Interviewer: The target is a divalent cation transporter, or possibly one domain of it, with this sequence: MPTVYITAPSDVADEIARTLVEERLAACVNRVDCESTYRWDGAIHEDEEEILLAKTTEECYSALVEHVEALHPYDVPCIERFDETGVLDAFAAWREESVEPSDS

The starting design is this nanobody: QVQLVESGGGLVQAGGSLRLSCAASGSVSSKNDMGWYRQAPGKQRELVATIKYNGIIFYADSVKGRFTISRDNAKNTVYLQMNSLKPEDTAVYYCRHINIYFPRLDIYWGQGTQVTVSS

A model of the two together, with the target as the first chain:
């Protein structure tokens, strides 16, 4: 089962998280404040932003990424997939019941 | 500063159509996203549709196939064509404009335009 790691500016992180749950692409999304350090335009930058940890399923993964790309203000957003090696059985069942794969 | 002027709201019968417009003026950035949100009485504001400066579009499931978002970059204007309107679409519709100055965002909201769909 995938957990999707996303970083986003605080201004839009709530909207992304809410949309993923409302559209049943993630069962839940954890939001964590973070400080980021990165190189851009020849300089080192430090910004505050949010980490989103979206708990989803294999079947919803592609649609989730597509929605995040459409909603995220940056051209190259941080979207990373972590494959879980184990999940509590009851939590996995709840996750499956909470999401709806795209019609395919 | 960006100012947003919304228009096109009103009263319409179920099954009817409306077209909303939102014109942005002032210091509009070259990279900007625009979108439509709505809020019905007693409900939280919800995302309806967005369109990025590069043309990538998002629709909420509740409006897919009925609503069409588009933009005219020369006029800095976003449109929402609303077809097959239902009483459930009754809400105040807000335009949102995001100026993107990586790594900073400036976000602006319109004053809202009322859409009322009678049964």
């Amino acid at each position: 089962m995938p957990t999707v790691y996303i970083t986003a500016p605080s201004d839009v992180a709530d909207e992304i998280a809410r949309t993923l749950v409302e559209e049943r692409l993630a069962a839940c999304v954890n939001r964590v404040d973070c400080e980021s350090t990165y190189r851009w335009d020849g300089a080192i930058h430090e910004d505050e932003e949010e980490i989103l940890l979206a708990k989803t399923t294999e079947e919803c993964y592609s649609a989730l990424v597509e929605h995040v790309e459409a909603l995220h203000p940056y051209d190259v957003p941080c979207i990373e997939r972590f494959d879980e090696t184990g999940v509590l059985d009851a939590f996995a069942a709840w996750r499956e019941e909470s999401v709806e794969p795209s019609d395919s | 500063q960006v100012q947003l002027v919304e228009s096109g709201g009103g009263l319409v019968q179920a099954g009817g159509s409306l077209r909303l417009s939102c014109a942005a003026s002032g210091s509009v950035s070259s990279k900007n996203d625009m979108g439509w949100y709505r809020q019905a009485p007693g409900k939280q504001r919800e995302l309806v549709a967005t369109i990025k400066y590069n043309g990538i579009i998002f629709y909420a499931d509740s409006v897919k196939g009925r609503f069409t978002i588009s933009r005219d970059n020369a006029k800095n204007t976003v449109y929402l064509q609303m077809n097959s309107l239902k009483p459930e679409d009754t809400a105040v519709y807000y335009c949102r404009h995001i100026n993107i100055y990586f790594p900073r965002l400036d976000i602006y909201w319109g004053q809202g335009t009322q859409v009322t769909v009678s049964s």

How does it sit?

Designer: All the structures and outcomes here are computed, with no experimental check. Numbering runs sequentially along each chain, without an antibody scheme. The binder's CDR2 lies against target helices around Thr19, Ala70 and Leu71. CDR3 covers the target's Pro73 and Tyr74 loop and reaches its strand residues Tyr38 and Trp40. Binder Arg96 and Lys31 form salt bridges with target Glu15 and Asp75, respectively.

Interviewer: What does F58S do in CDR2?

Designer: It ranks far lower. The binder's Phe58 rests against target Thr19, His67 and Leu71, and with serine the complex has no reliable placement. A small polar side chain probably cannot cover that helical patch.

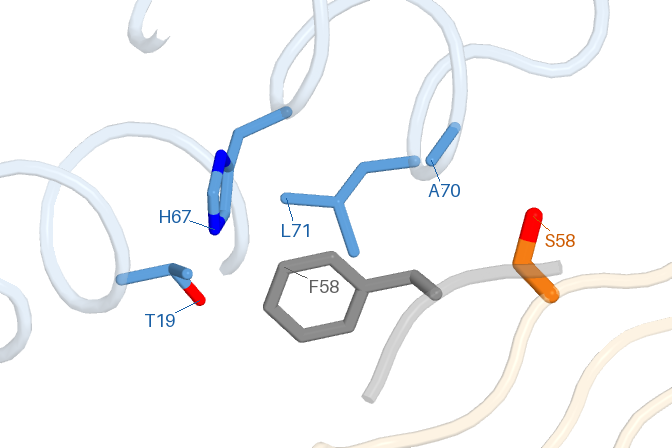
F58S beside target Thr19, His67, Ala70 and Leu71, with the old side chain gray, the new one orange and target residues blue. Dashes in these pictures mark polar contacts in a single prediction; only those that persist from model to model count as bonds in the text.

Interviewer: And I100Y+F102Y in CDR3?

Designer: That is a large predicted loss. Originally, binder Ile100 touches target Pro73, while Phe102 nestles against target Tyr38, Trp40 and Tyr74. With the tyrosines, the pose is uncertain. Extra bulk or hydroxyl groups may fit badly here, but neither mutation can be singled out.

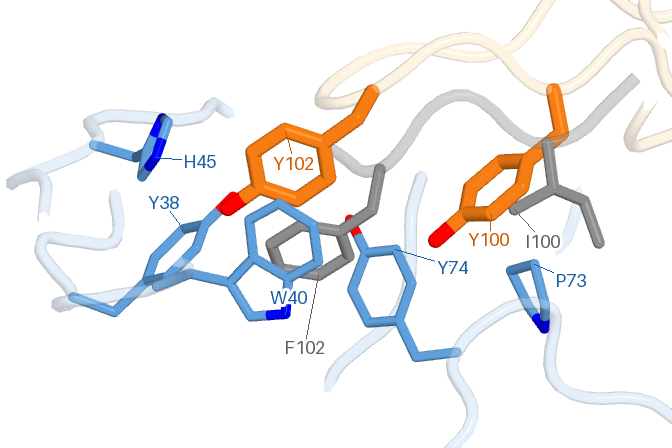
I100Y+F102Y with target Tyr38, Trp40, Pro73 and Tyr74.

Interviewer: What about I98T, in the same loop?

Designer: Predicted binding is essentially unchanged. Binder Ile98 only grazes target Val12, and threonine makes no persistent contact, so there seems little to lose. The starting design remains the current lead.

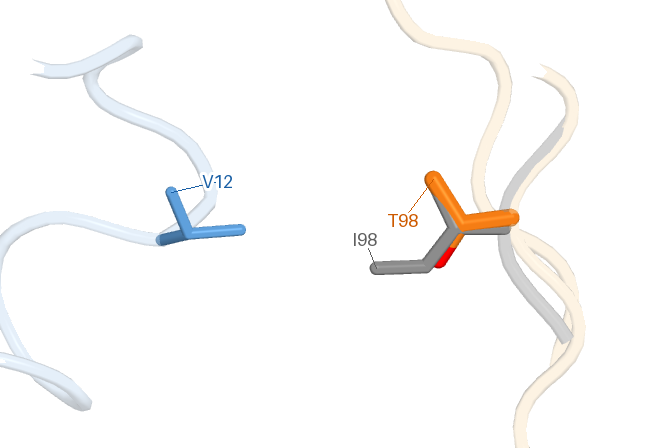
I98T near target Val12.

Interviewer: How does L105R+I107L fare, further along CDR3?

Designer: It is a much poorer predicted binder. The binder's Leu105 lies against target Pro9 and Pro73, and its Ile107 against target Asp11. The candidate has no dependable pose. Placing a charge between prolines could be costly, though the change at 107 may contribute too.

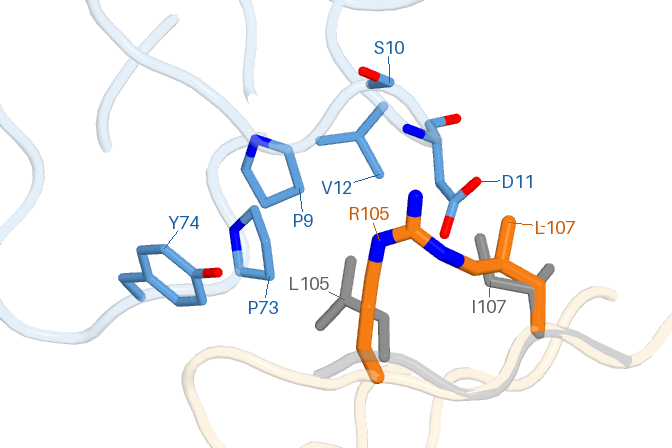
L105R+I107L laid onto the earlier design's pose, with target Pro9, Asp11, Val12 and Pro73.

Interviewer: What happens with R96K+L105A, both in CDR3?

Designer: Predicted binding is sharply reduced. These mutations alter the binder's salt bridge to target Glu15 and its contact with Pro9 and Pro73, and no clear pose emerges. Lysine keeps the charge but has less reach, while alanine offers little nonpolar surface. Either could be responsible.

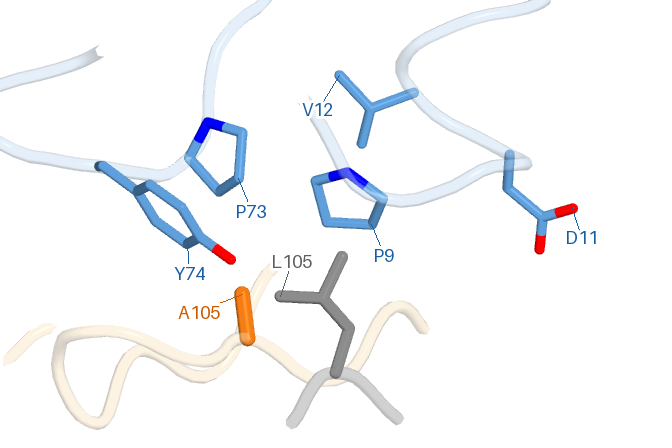
L105A, from this pair, with target Pro9, Val12 and Pro73.

Interviewer: And L105Q alone?

Designer: It ranks far lower, again without a trustworthy pose. This isolates binder position 105. Glutamine is close to leucine in size, which suggests that the target's Pro9 and Pro73 prefer a nonpolar partner to an amide.

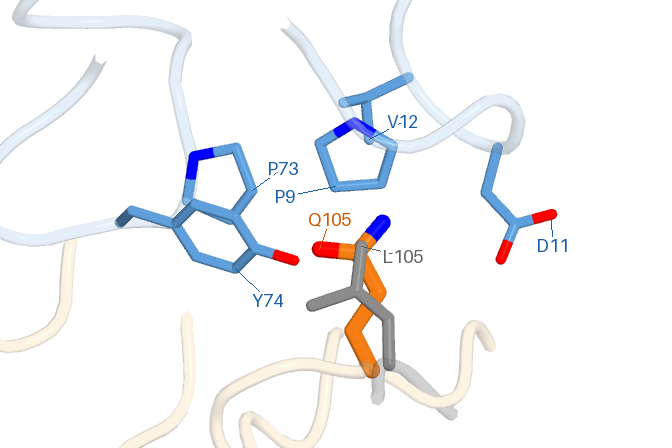
L105Q laid onto the earlier design's pose, with target Pro9, Val12 and Pro73.

Interviewer: What comes of F102L?

Designer: A large predicted loss. Leucine still touches target Trp40 and Tyr74, but misses Tyr38. The binder also loses its Lys31 salt bridge to Asp75 and its Ile100 contact with Pro73, although its framework Leu47 now meets target Leu71. The flat phenyl ring may seat the loop among the target's aromatics in a way leucine cannot.

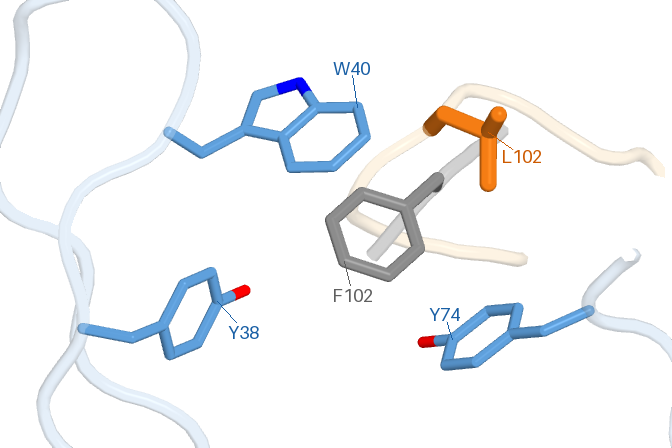
F102L among target Tyr38, Trp40 and Tyr74.

Interviewer: And next door, P103E?

Designer: That candidate ranks lower. Binder Pro103 touches target Tyr38 and Asp47, and its backbone hydrogen-bonds to Tyr74. Glutamate keeps contact with Tyr38 and hydrogen-bonds to it, but gives up the backbone bond and brings a negative charge near Asp47. Binder Phe102 also loses target Tyr74, and Lys52 loses target Ala70. Repulsion and a looser loop plausibly outweigh the new bond.

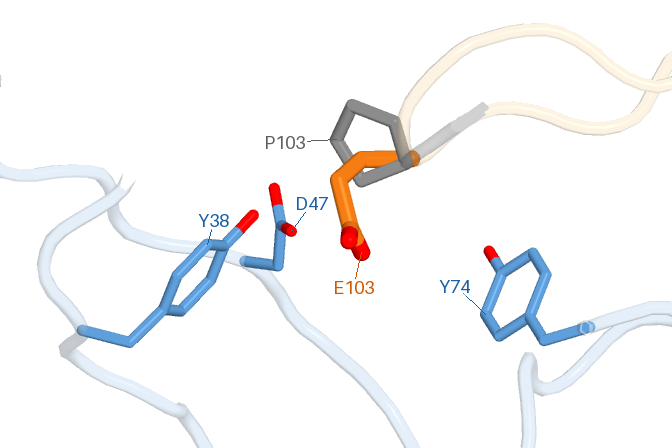
P103E with target Tyr38, Asp47 and Tyr74.

Interviewer: How about F58N+I98F, across CDR2 and CDR3?

Designer: It is a far poorer predicted binder, with an unresolved pose. Asparagine removes the ring that covers target Thr19, His67 and Leu71, echoing the serine candidate. However, the bulkier phenylalanine at binder position 98, near target Val12, could also interfere.

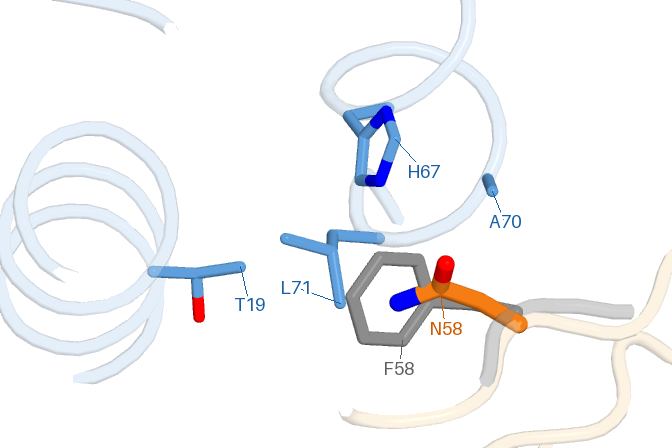
F58N, from this pair, with target Thr19, His67, Ala70 and Leu71.

Interviewer: What does R96Y give?

Designer: Predicted binding is greatly reduced. The binder's arginine pairs with Glu15 on a target helix, whereas tyrosine finds no lasting contact. A neutral ring apparently cannot stand in for that charge pair.

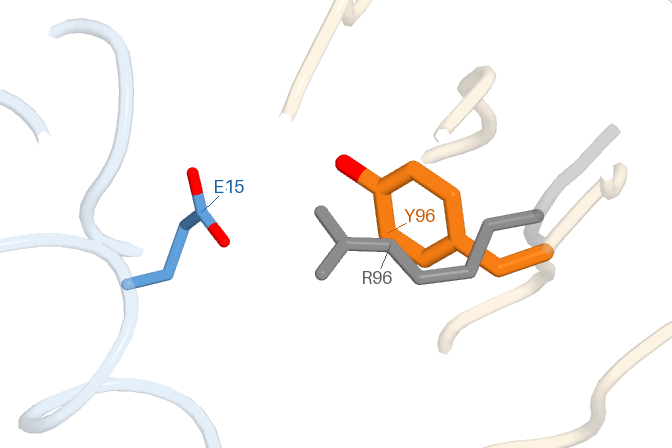
R96Y near target Glu15.

Interviewer: And R96Q?

Designer: It too ranks far lower. Glutamine makes no stable contact, and the binder's framework Tyr37 also loses its hydrogen bond to target Glu15. Polarity alone seems insufficient, and arginine may help hold the glutamate where Tyr37 can reach it.

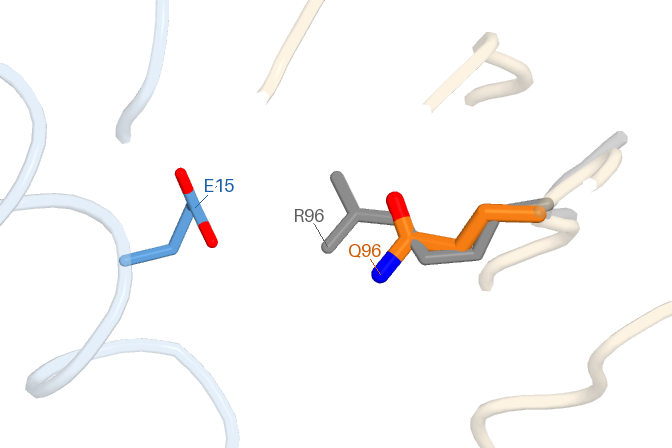
R96Q near target Glu15.

Interviewer: What about I100V+L105I in CDR3?

Designer: That is a predicted gain, and it becomes the current lead. Binder Val100 keeps isoleucine's contact with target Pro73 and adds Tyr74. Ile105 touches target Pro9 and Pro73, just as leucine does. Both mutations keep the surface nonpolar while adjusting its shape, perhaps giving a closer fit. Since they come together, the credit cannot be divided.

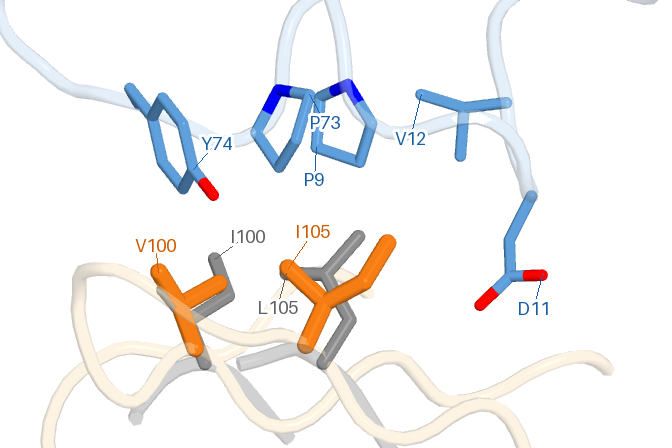
I100V+L105I with target Pro9, Val12, Pro73 and Tyr74.

Interviewer: On that background, how does K52Q+F58A do in CDR2?

Designer: It ranks far below the current lead. There, binder Lys52 touches target Ala70 and hydrogen-bonds to the backbone of His72, while Phe58 covers the helical patch. The candidate cannot be placed reliably. Losing the ring fits the earlier results at 58, but the cost of losing lysine is not separable.

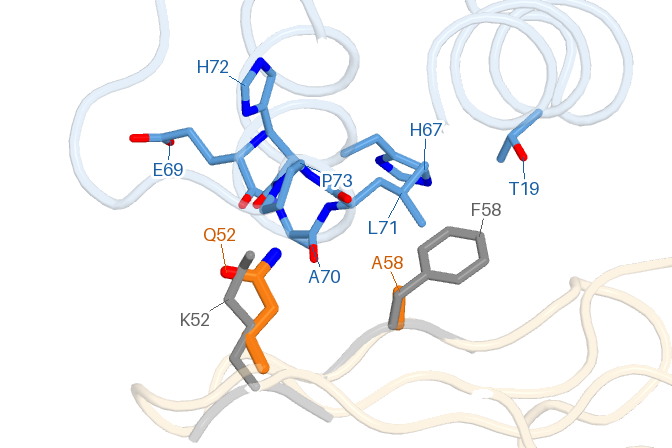
K52Q+F58A laid onto the earlier design's pose, with target Thr19, His67, Ala70, Leu71 and His72.

Interviewer: And I56T, also in CDR2?

Designer: It is a poorer predicted binder. Threonine touches target Ala70, as isoleucine does. Binder Lys52 gains a hydrogen bond to the backbone of target Glu69, while binder Tyr53 no longer lies against Asp75. A smaller, more polar side chain probably covers alanine's methyl group less well.

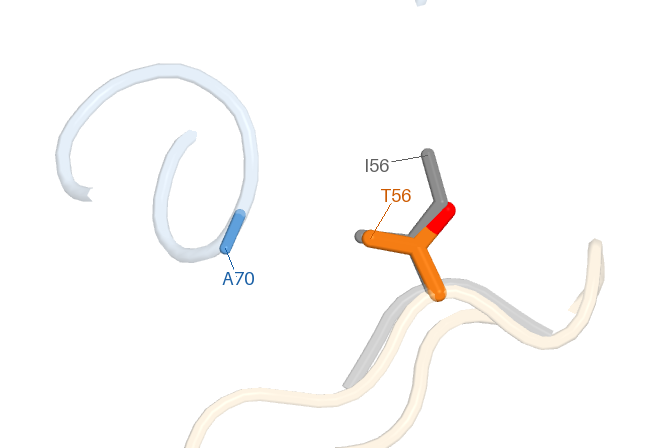
I56T beside target Ala70.

Interviewer: What happens with F102V+I105V?

Designer: Predicted binding is heavily reduced. Yet binder position 102 still touches target Trp40 and Tyr74, and 105 still touches Pro9 and Pro73. Contacts even appear, from binder Lys52 to the Glu69 backbone, from Phe58 to Ala70, and from the Arg104 backbone to Tyr74. The contacts alone don't explain the drop, though smaller side chains may touch the same partners while filling less space.

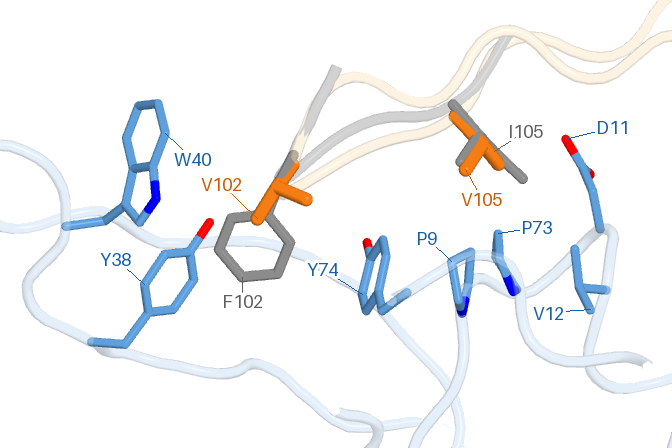
F102V+I105V with target Pro9, Tyr38, Trp40, Pro73 and Tyr74.

Interviewer: What does D33S do in CDR1?

Designer: It ranks higher and becomes the current lead. Binder Asp33 only brushes target His72 and Pro73, and serine has no consistent contact. Elsewhere, binder Ile105 gains target Val12, and Lys52 trades its Ala70 contact for a hydrogen bond to the Glu69 backbone. Binder Tyr53 stops resting against Asp75. The benefit looks indirect, possibly from removing an acid with no charged target partner at the edge of a rather acidic site.

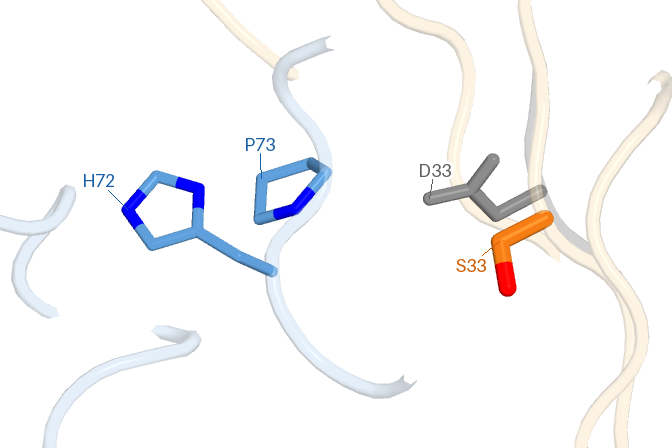
D33S near target His72 and Pro73.

Interviewer: And R104Y in CDR3?

Designer: It ranks about level, so the current lead stays. Binder Arg104 just skims target Tyr74, and tyrosine forms no regular contact. This side chain probably contributes little to the interface.

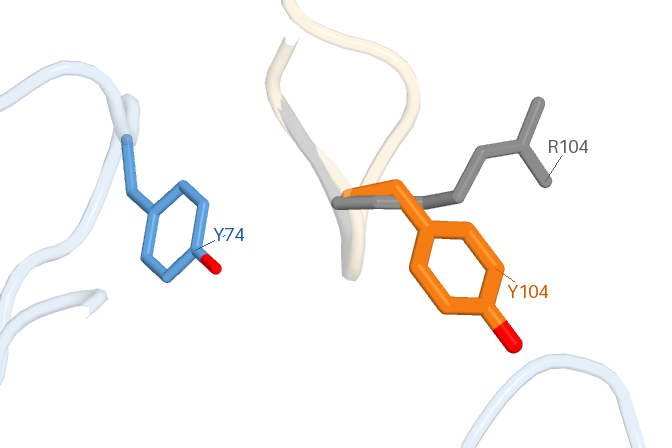
R104Y near target Tyr74.

Interviewer: How does K31R+I107P fare, in CDR1 and CDR3?

Designer: It brings a large predicted loss. Binder Arg31 retains the salt bridge to target Asp75 but lacks lysine's snug contact with it. Pro107 still touches target Asp11. Such modest contact changes hardly account for the result. Proline may distort the base of CDR3, but neither mutation is tested alone.

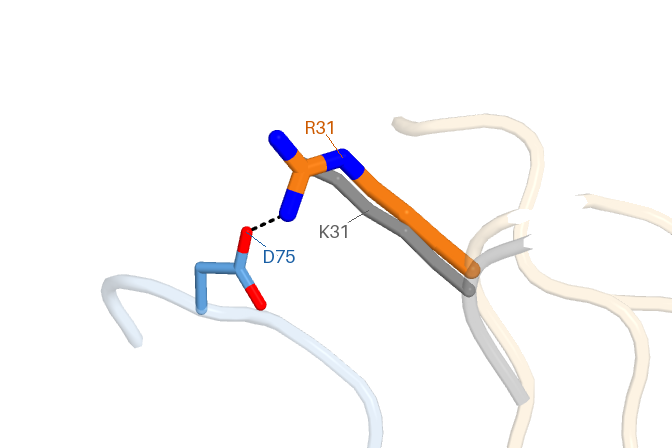
K31R, from this pair, beside target Asp75.

Interviewer: Which design comes out best overall?

Designer: The one carrying D33S+I100V+L105I. It ranks far higher than the start, and its interface is confidently predicted. Its sequence is: QVQLVESGGGLVQAGGSLRLSCAASGSVSSKNSMGWYRQAPGKQRELVATIKYNGIIFYADSVKGRFTISRDNAKNTVYLQMNSLKPEDTAVYYCRHINVYFPRIDIYWGQGTQVTVSS

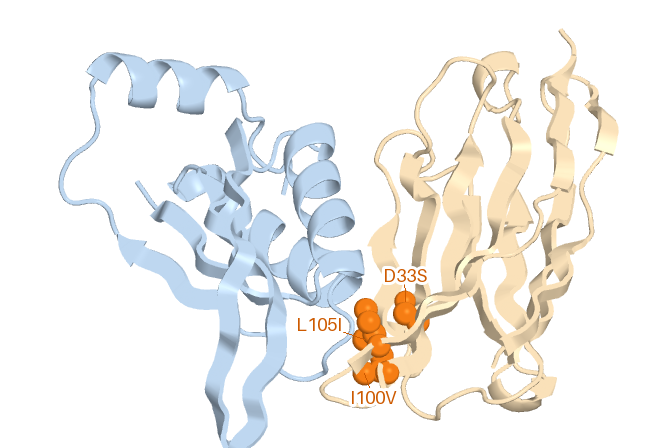
The whole final complex, target pale blue and binder pale orange, with side chains that differ from the start as orange spheres.

Interviewer: So what does this target want from a binder?

Designer: The predictions favor well-fitted nonpolar contacts supported by charge pairs. On the binder, that means phenylalanine at 58 against target Thr19, His67 and Leu71, and phenylalanine at 102 against target Tyr38, Trp40 and Tyr74. Around the target's Pro73, they favor binder Val100 and Ile105 together, with Pro103 beside Tyr38 and Ile56 over Ala70. Binder Arg96, alongside Tyr37, suits target Glu15. The best design also keeps Lys31 on target Asp75 and Lys52 on the Glu69 and His72 backbone, though neither is tested alone. Serine is preferred to aspartate at binder position 33, and positions 98 and 104 each tolerate the single substitution tried.

The predictions argue against shrinking either phenylalanine, neutralizing position 96, putting polar side chains at 56 or 105, and bringing an acid close to the target's Asp47.